The starting design is an 84-residue helical minibinder against a fungal phosphatidylglycerol/phosphatidylinositol transfer protein. It has no well-defined position on the target, so none of its contacts can be assigned with confidence. All structures here are computed, as is the direction of each change in binding, and none has been checked by experiment.

Target sequence: MRLTTSPVLILLWSSLAVGFPSMPWSAKDQAPIMQGSKMSVPGENPFNYCFAPDHDILTIKKVDLDPPHPMPGKTLTVNASGTFHEEVAVGSMARIQVKYGLIRLINQEVDLCEQIEAVDMHCPIKKGDMVFLKSIELPKEIPPGKYTVLADVFTEGKDQITCIEAQITF

Starting binder sequence: DEEQEEEIRKIILRFFAELSGAKNDEEVDAIAERAKAALRRLKGEEAEEAERQVEQVADWYKKNGLFGRFSFFFYLILYFKYNQ

The two are predicted to dock like this:
Amino acid sequence: MRLTTSPVLILLWSSLAVGFPSMPWSAKDQAPIMQGSKMSVPGENPFNYCFAPDHDILTIKKVDLDPPHPMPGKTLTVNASGTFHEEVAVGSMARIQVKYGLIRLINQEVDLCEQIEAVDMHCPIKKGDMVFLKSIELPKEIPPGKYTVLADVFTEGKDQITCIEAQITF
Amino acid sequence: DEEQEEEIRKIILRFFAELSGAKNDEEVDAIAERAKAALRRLKGEEAEEAERQVEQVADWYKKNGLFGRFSFFFYLILYFKYNQ
Repeated sequence: MRLTTSPVLILLWSSLAVGFPSMPWSAKDQAPIMQGSKMSVPGENPFNYCFAPDHDILTIKKVDLDPPHPMPGKTLTVNASGTFHEEVAVGSMARIQVKYGLIRLINQEVDLCEQIEAVDMHCPIKKGDMVFLKSIELPKEIPPGKYTVLADVFTEGKDQITCIEAQITF
Repeated sequence: DEEQEEEIRKIILRFFAELSGAKNDEEVDAIAERAKAALRRLKGEEAEEAERQVEQVADWYKKNGLFGRFSFFFYLILYFKYNQ
């Protein structure tokens, strides 16, 4: 099997590229999701925070996508910066959810430190400012429709590093 | 609700799996009609939206002549599903 896109690249794009108001289609959901006042992630991107980011270990200064709306089969350049308020250690995890329309196709937890190796990042991630500039080529073969992707990133101790989500229509 | 959503997921995942093996437009149409028929037995807005998604994907698959190539993408989606 030829891997043209590593799981780490998918994870990183989900972390940087995603987020409508997160709906846990939750638990005996009693009401439709009616709120759309999620805080936006700074920069030229479609991202919103899942929750108020006030206590997140990562403060995102900006995320700029070029093109600002990802396109199948095209190169996507990510120019991001932020500040890690604490070291991010081995054992940190990311939960990735991908919905196609209303149907959850992927709901997976992955080891963050293994996944970032694909973009030449290594744990522990040092406390302090970080700049990220990478280009990736998106696959051509992405079925059309509305995708909701959520990346919830946290430490082994369950402290939130960041949680972002987006809706992307292909 | 959650039980119906899981049934819709099963129908959609079966649709993707069958579509990955389709060899011509006629097979795509048959696969799509079976999935839509299964969704019509369900009630609610979610099932109706899923039916529209099936039609949209089938039309896209045929329009782009993805026979054979598209199966890799669907395999990858199912792989991630089973690793949840």

Trial 1 introduces V57S+L66H into the starting design, and predicted affinity decreases. Binder Val57 in helix 3 and Leu66 in the following loop both exchange a hydrophobic side chain for a polar one. Less nonpolar surface could mean less to bury against the target, but neither design docks convincingly, so this remains conjecture.

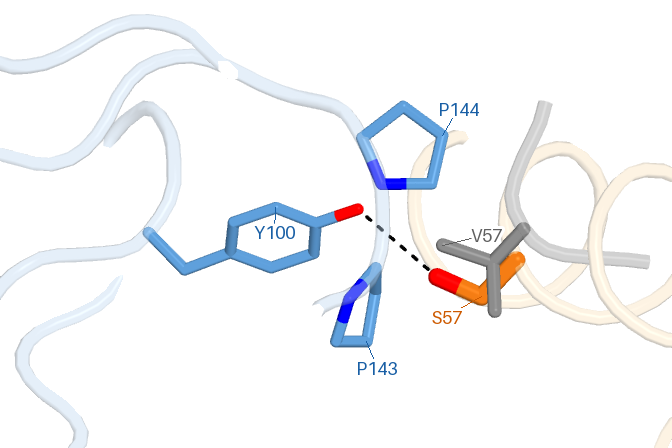
V57S near target Tyr100, Pro143 and Pro144, with the old side chain in gray, the new one in orange and the target's residues in blue. Only one of the repeated predictions is pictured each time, with dashes for its possible hydrogen bonds; the text goes by what most predictions agree on, which may be fewer bonds.

Trial 2, R9H+R69E, is predicted to weaken binding. Binder Arg9 in helix 1 becomes a shorter, mostly neutral histidine, while the loop residue Arg69 has its charge reversed. An already acidic binder thus becomes more negative, although without a settled pose the loss cannot be traced to any contact.

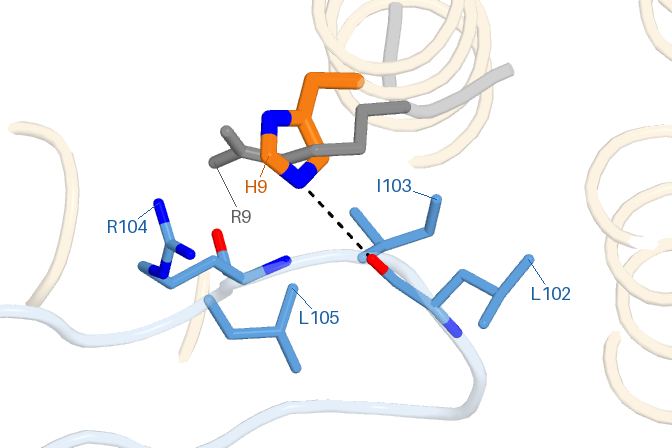
R9H beside the target stretch from Leu102 to Leu105.

In trial 3, R9V+W60K is expected to reduce affinity. Valine is short and branched at its beta carbon, which makes it less suited to a helix than arginine. In helix 3, lysine replaces the broad ring of binder Trp60 with a flexible, charged chain. Either change could be costly, and the docking stays too uncertain to distinguish them.

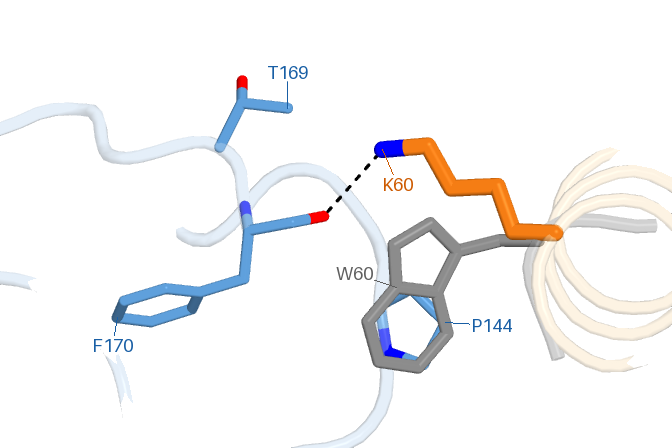
W60K with target Pro144, Thr169 and Phe170, the old binder superimposed on the new pose.

The variant in trial 4, R9N+R69V, is predicted to bind more weakly. Both binder arginines give way to short, neutral residues, and again no clear binding mode emerges. Histidine, valine and asparagine at position 9 have all accompanied a decline. This suggests that the length or charge of arginine is useful, though each variant carries a second mutation.

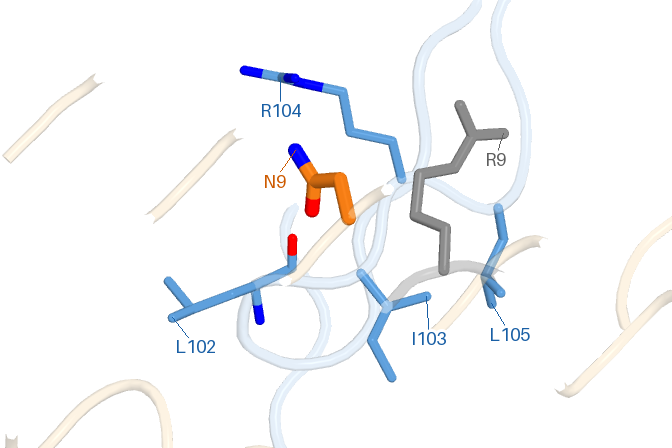
R9N alongside target Leu102, Ile103, Arg104 and Leu105.

Trial 5 tests L66F+R69K, and predicted affinity decreases. These mutations in the binder loop are conservative, keeping position 66 hydrophobic and position 69 positive. Shape may therefore matter as well as chemical class, but there is no reliable interface in which to examine that idea.

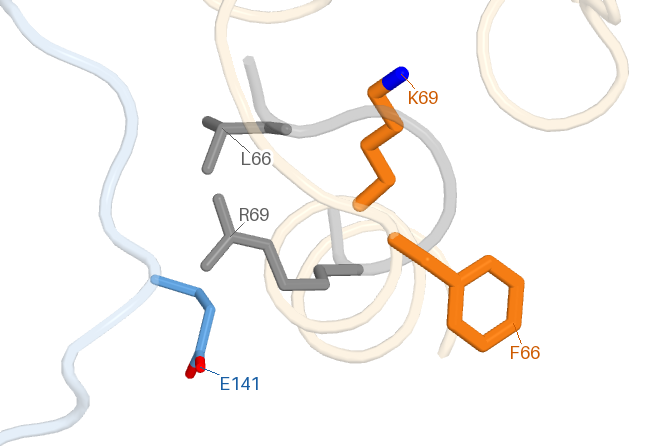
R69K and L66F, shown with target Glu141.

With E46R+W60F, trial 6 is predicted to weaken binding. Both positions lie in binder helix 3, where the first mutation reverses a charge and the second shrinks the two fused rings of tryptophan to one. The placement remains unresolved, and retaining an aromatic residue at 60 is not enough to make this pair favorable.

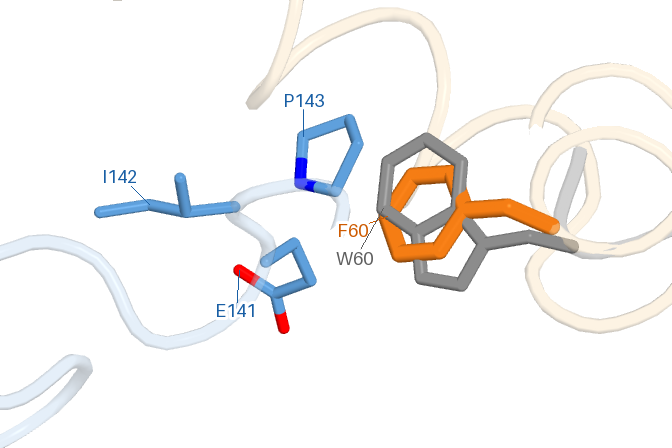
W60F near target Glu141, Ile142 and Pro143, with the old binder overlaid on the new pose.

Trial 7 combines W60Y+Y75F and is expected to reduce affinity. Position 60 receives a smaller ring bearing a hydroxyl, while binder Tyr75 in helix 4 loses its own hydroxyl. The variant is no more clearly docked than its parent. Every replacement of Trp60 so far has accompanied a decline, hinting that its large ring is worth keeping, and the starting sequence is still the best design so far.

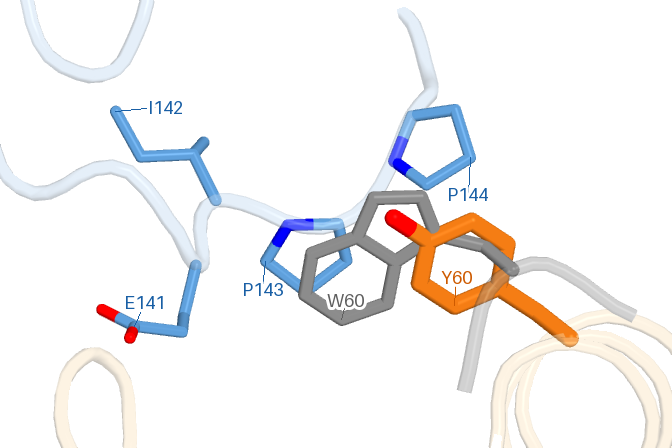
W60Y next to the target segment from Glu141 to Pro144.

In trial 8, I12M+I77M is predicted to strengthen binding. The binder now adopts a defined pose. Met12 in helix 1 just grazes target Ile103 and Leu105, whereas Met77 in helix 4 has no persistent contact with the target. Methionine is hydrophobic like isoleucine, but it is unbranched, more flexible and more comfortable in a helix. Such light contact hardly explains the gain, which may instead come from how the binder's helices pack together. Neither mutation can be credited alone, and both are carried forward in the best design so far.

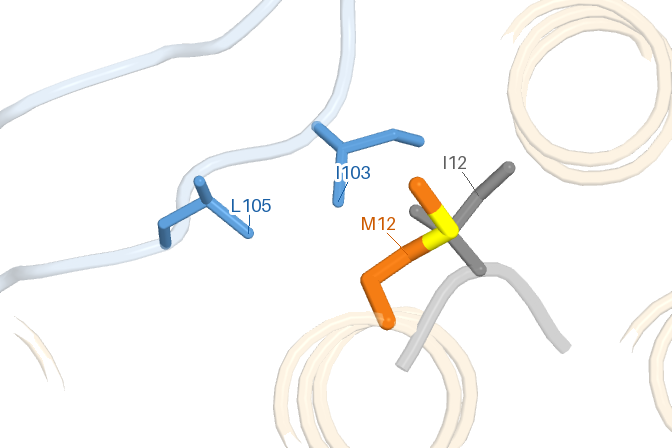
I12M with target Ile103 and Leu105.

Trial 9 adds E2L+S71A to this double-methionine design, and predicted affinity decreases sharply. Neither binder Glu2, at the start of helix 1, nor Ser71, in the loop before helix 4, holds a steady target contact beforehand, yet the variant loses its defined pose. Direct contacts do not account for this. Serine just ahead of a helix often caps it by hydrogen bonding to the backbone, so one possibility is that alanine loosens the start of helix 4.

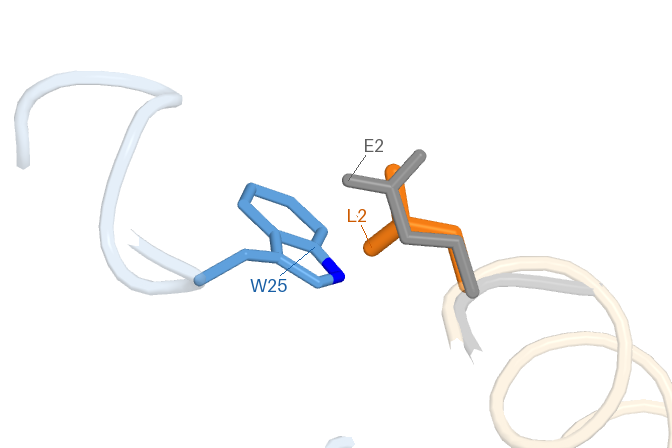
E2L and target Trp25, with the variant placed on the earlier design's pose.

The pair in trial 10, Q56E+F73I, is expected to reduce affinity greatly. Before mutation, binder Gln56 in helix 3 brushes target Pro144, and Phe73 in helix 4 makes marginal contact with target Tyr147. Afterwards the binder cannot be placed reliably. Glutamate brings a negative charge and cannot donate a hydrogen bond as glutamine does, while isoleucine replaces a flat ring with a smaller, branched group. Both plausibly matter, although the original contacts are slight for so large an effect.

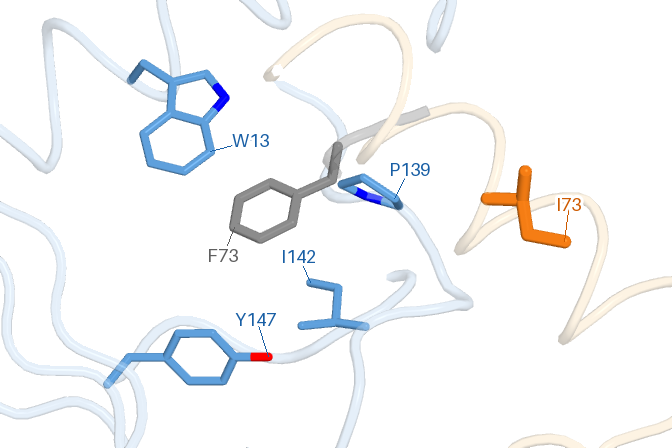
F73I with target Trp13, Pro139, Ile142 and Tyr147, the variant overlaid on the earlier design's pose.

Trial 11, Q56R+V57R, is predicted to bind far more weakly. Binder Val57 had rested against target Tyr100, beside the light contact between Gln56 and target Pro144. With two arginines here, the docking becomes uncertain. A surface of tyrosine and proline probably suits compact, neutral side chains better than long, charged ones that are costly to take out of water. This reading also fits the decline in trial 1, which put polar serine at 57.

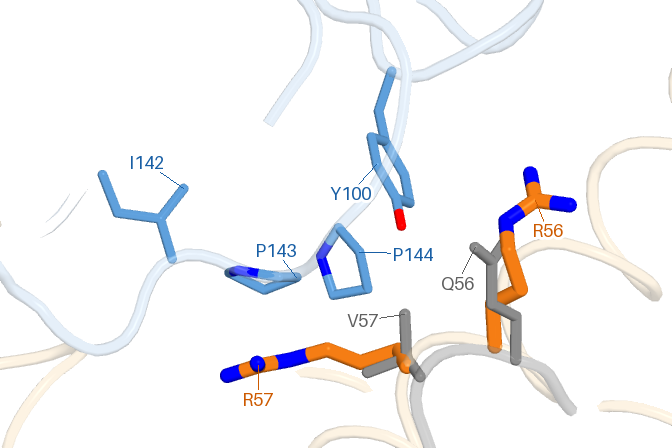
V57R and Q56R with target Tyr100, Ile142, Pro143 and Pro144, the variant superimposed on the earlier design's pose.

Trial 12 introduces Q53L+F72P, and predicted affinity increases substantially. Binder Gln53 in helix 3 had both lain against target Tyr100 and hydrogen bonded to its backbone. Leu53 gives up the hydrogen bond but keeps the packing, with a nonpolar side chain well suited to an aromatic ring. In helix 4, Phe72 had no lasting target contact, whereas Pro72 meets target Pro139. Proline disrupts the middle of a helix but fits well in its first turn, where it may stiffen the junction with the loop.

The pose also shifts. Binder Glu49 now nestles against target Gly101 and hydrogen bonds to the backbone of Leu102, and binder Gln56 gains a hydrogen bond to the backbone of target Pro144. Binder Phe70, meanwhile, leaves target Pro143. The gain may owe as much to this reseating as to either new side chain. Both mutations join the two methionines in the best design so far.

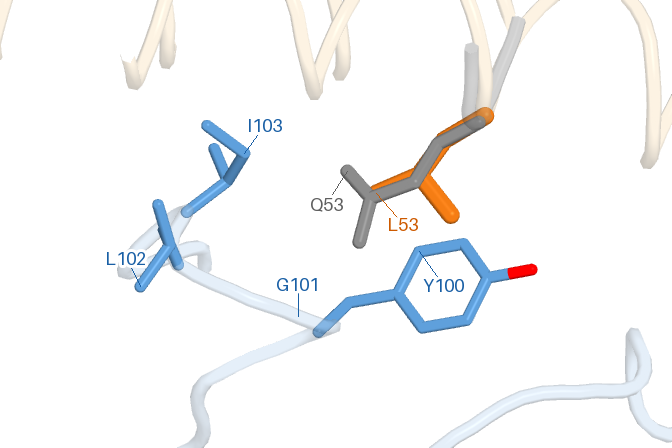
Q53L with target Tyr100, Gly101, Leu102 and Ile103.

In trial 13, D1S+F80V is predicted to weaken binding. Binder position 1 stays clear of the target as either aspartate or serine. Phe80 in helix 4, however, had leaned on target Ile106 and Gln108, and the shorter valine no longer holds either contact. The binder moves, and its Arg9 trades packing against target Arg104 for a hydrogen bond to the backbone of Leu105. Binder Tyr75 also picks up packing with target Leu105 and a hydrogen bond to Tyr147. These additions apparently fail to compensate, and the missing phenyl ring is the likelier cause of the decline.

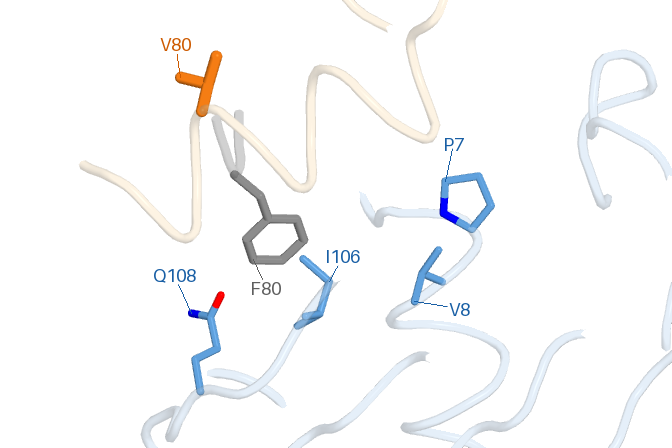
F80V with target Pro7, Val8, Ile106 and Gln108.

Trial 14 makes E49N+L76F, and predicted affinity decreases steeply. Binder Glu49 in helix 3 had contacted target Gly101 and Leu102, hydrogen bonding to the backbone of the latter. Leu76 in helix 4 had fitted against Pro7 and Ile10 of a target helix. The variant has no dependable pose. Asparagine may be too short to preserve the backbone bond, and phenylalanine may be too bulky for the space leucine fills.

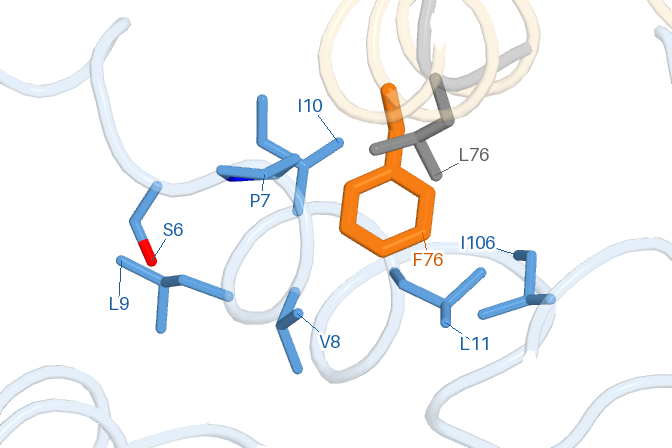
L76F with target Ser6 through Leu11 and Ile106, the variant placed on the earlier design's pose.

With F70P+S71N in trial 15, predicted affinity is essentially unchanged. Binder loop position 70 has no regular target contact as either phenylalanine or proline. Asn71 keeps the packing that Ser71 makes against target Glu141 in the current pose and adds a hydrogen bond to its backbone, while binder Val57 loses touch with target Pro143. The gain and loss may cancel. Asparagine, like serine, can cap a helix, which may help explain why it is tolerated. The pair is not carried forward.

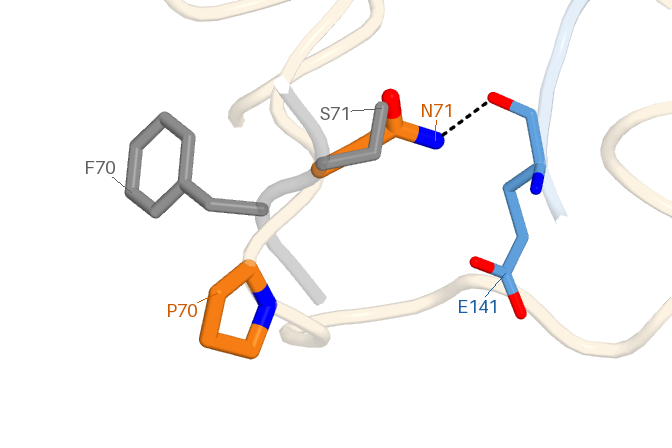
S71N and F70P, shown with target Glu141.

Trial 16, L53I+S71A, is expected to reduce affinity markedly. Binder Ile53 still contacts target Tyr100, but Ala71 lets go of target Glu141 and the pose shifts. Isoleucine branches closer to the backbone than leucine and could alter how helix 3 sits. S71A has now appeared in two large declines, whereas the variant with asparagine held level. This suggests a need for a small polar side chain at 71, although alanine is never tested alone.

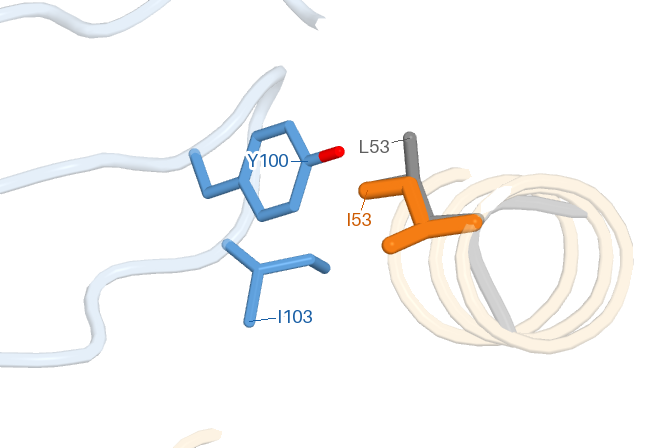
L53I with target Tyr100 and Ile103, the old binder superimposed on the new pose.

In trial 17, W60I+F80L is predicted to bind much more weakly. Binder Trp60 had spread across the target loop of Glu141, Ile142, Pro143 and Pro144, while Phe80 covered target Ile106 and Gln108. With smaller aliphatic residues at both sites, a clear pose is no longer found. Aromatic faces stack well against proline and cover broad surfaces, so hydrophobicity alone is probably insufficient. This agrees with the earlier declines involving both positions.

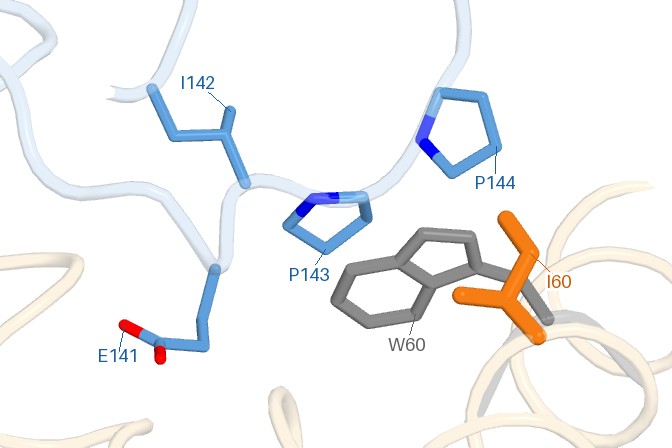
W60I with target Glu141 through Pro144, the variant overlaid on the earlier design's pose.

The best design overall is the one from trial 12, carrying I12M+Q53L+F72P+I77M. It has a confidently modelled interface and is predicted to bind far more tightly than the starting design.

Final binder sequence: DEEQEEEIRKIMLRFFAELSGAKNDEEVDAIAERAKAALRRLKGEEAEEAERLVEQVADWYKKNGLFGRFSPFFYLMLYFKYNQ

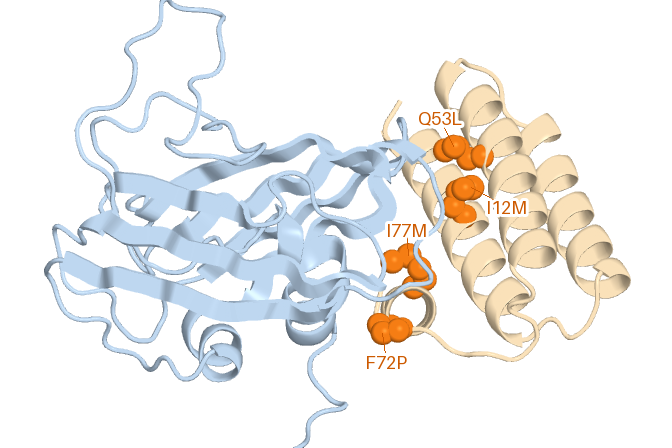
The whole final complex, with the target in pale blue, the binder in pale orange and the side chains that differ from the start as orange spheres.

The predictions favor a binder that covers three largely nonpolar regions of this target. At the target hairpin from Tyr100 to Gln108, binder Phe16, Leu53 and Val57 gather around Tyr100, Ile8 and Ala50 meet Ile103, and Phe80 supplies a large ring over Ile106 and Gln108. Along the proline-rich target loop from Pro139 to Pro144, the preferred residues are a broad tryptophan at binder position 60, proline at 72 and phenylalanine at 73, with Leu66 and a small polar residue at 71 against Glu141. On the target helix, binder Leu76 meets Pro7 and Ile10, with Tyr79 also resting on Pro7.

Polar side chains of suitable reach complete the modelled interface. Binder Glu49 and Gln56 hydrogen bond to the target backbone at Leu102 and Pro144, Glu5 forms a salt bridge with target Arg104, and Gln84 hydrogen bonds to target Gln108. The long side chain of binder Arg9 lies along target Arg104 and Leu105. The methionines at 12 and 77 appear worth keeping, though their contribution may be indirect.

Since every mutation is tested in a pair, the preferences at individual positions are inferences. With that caution, the predictions disfavor shrinking the aromatic residues at 60, 73 or 80, shortening Arg9 or Glu49, placing charge at 56 or polarity at 57, enlarging Leu76, and using isoleucine at 53 or alanine at 71.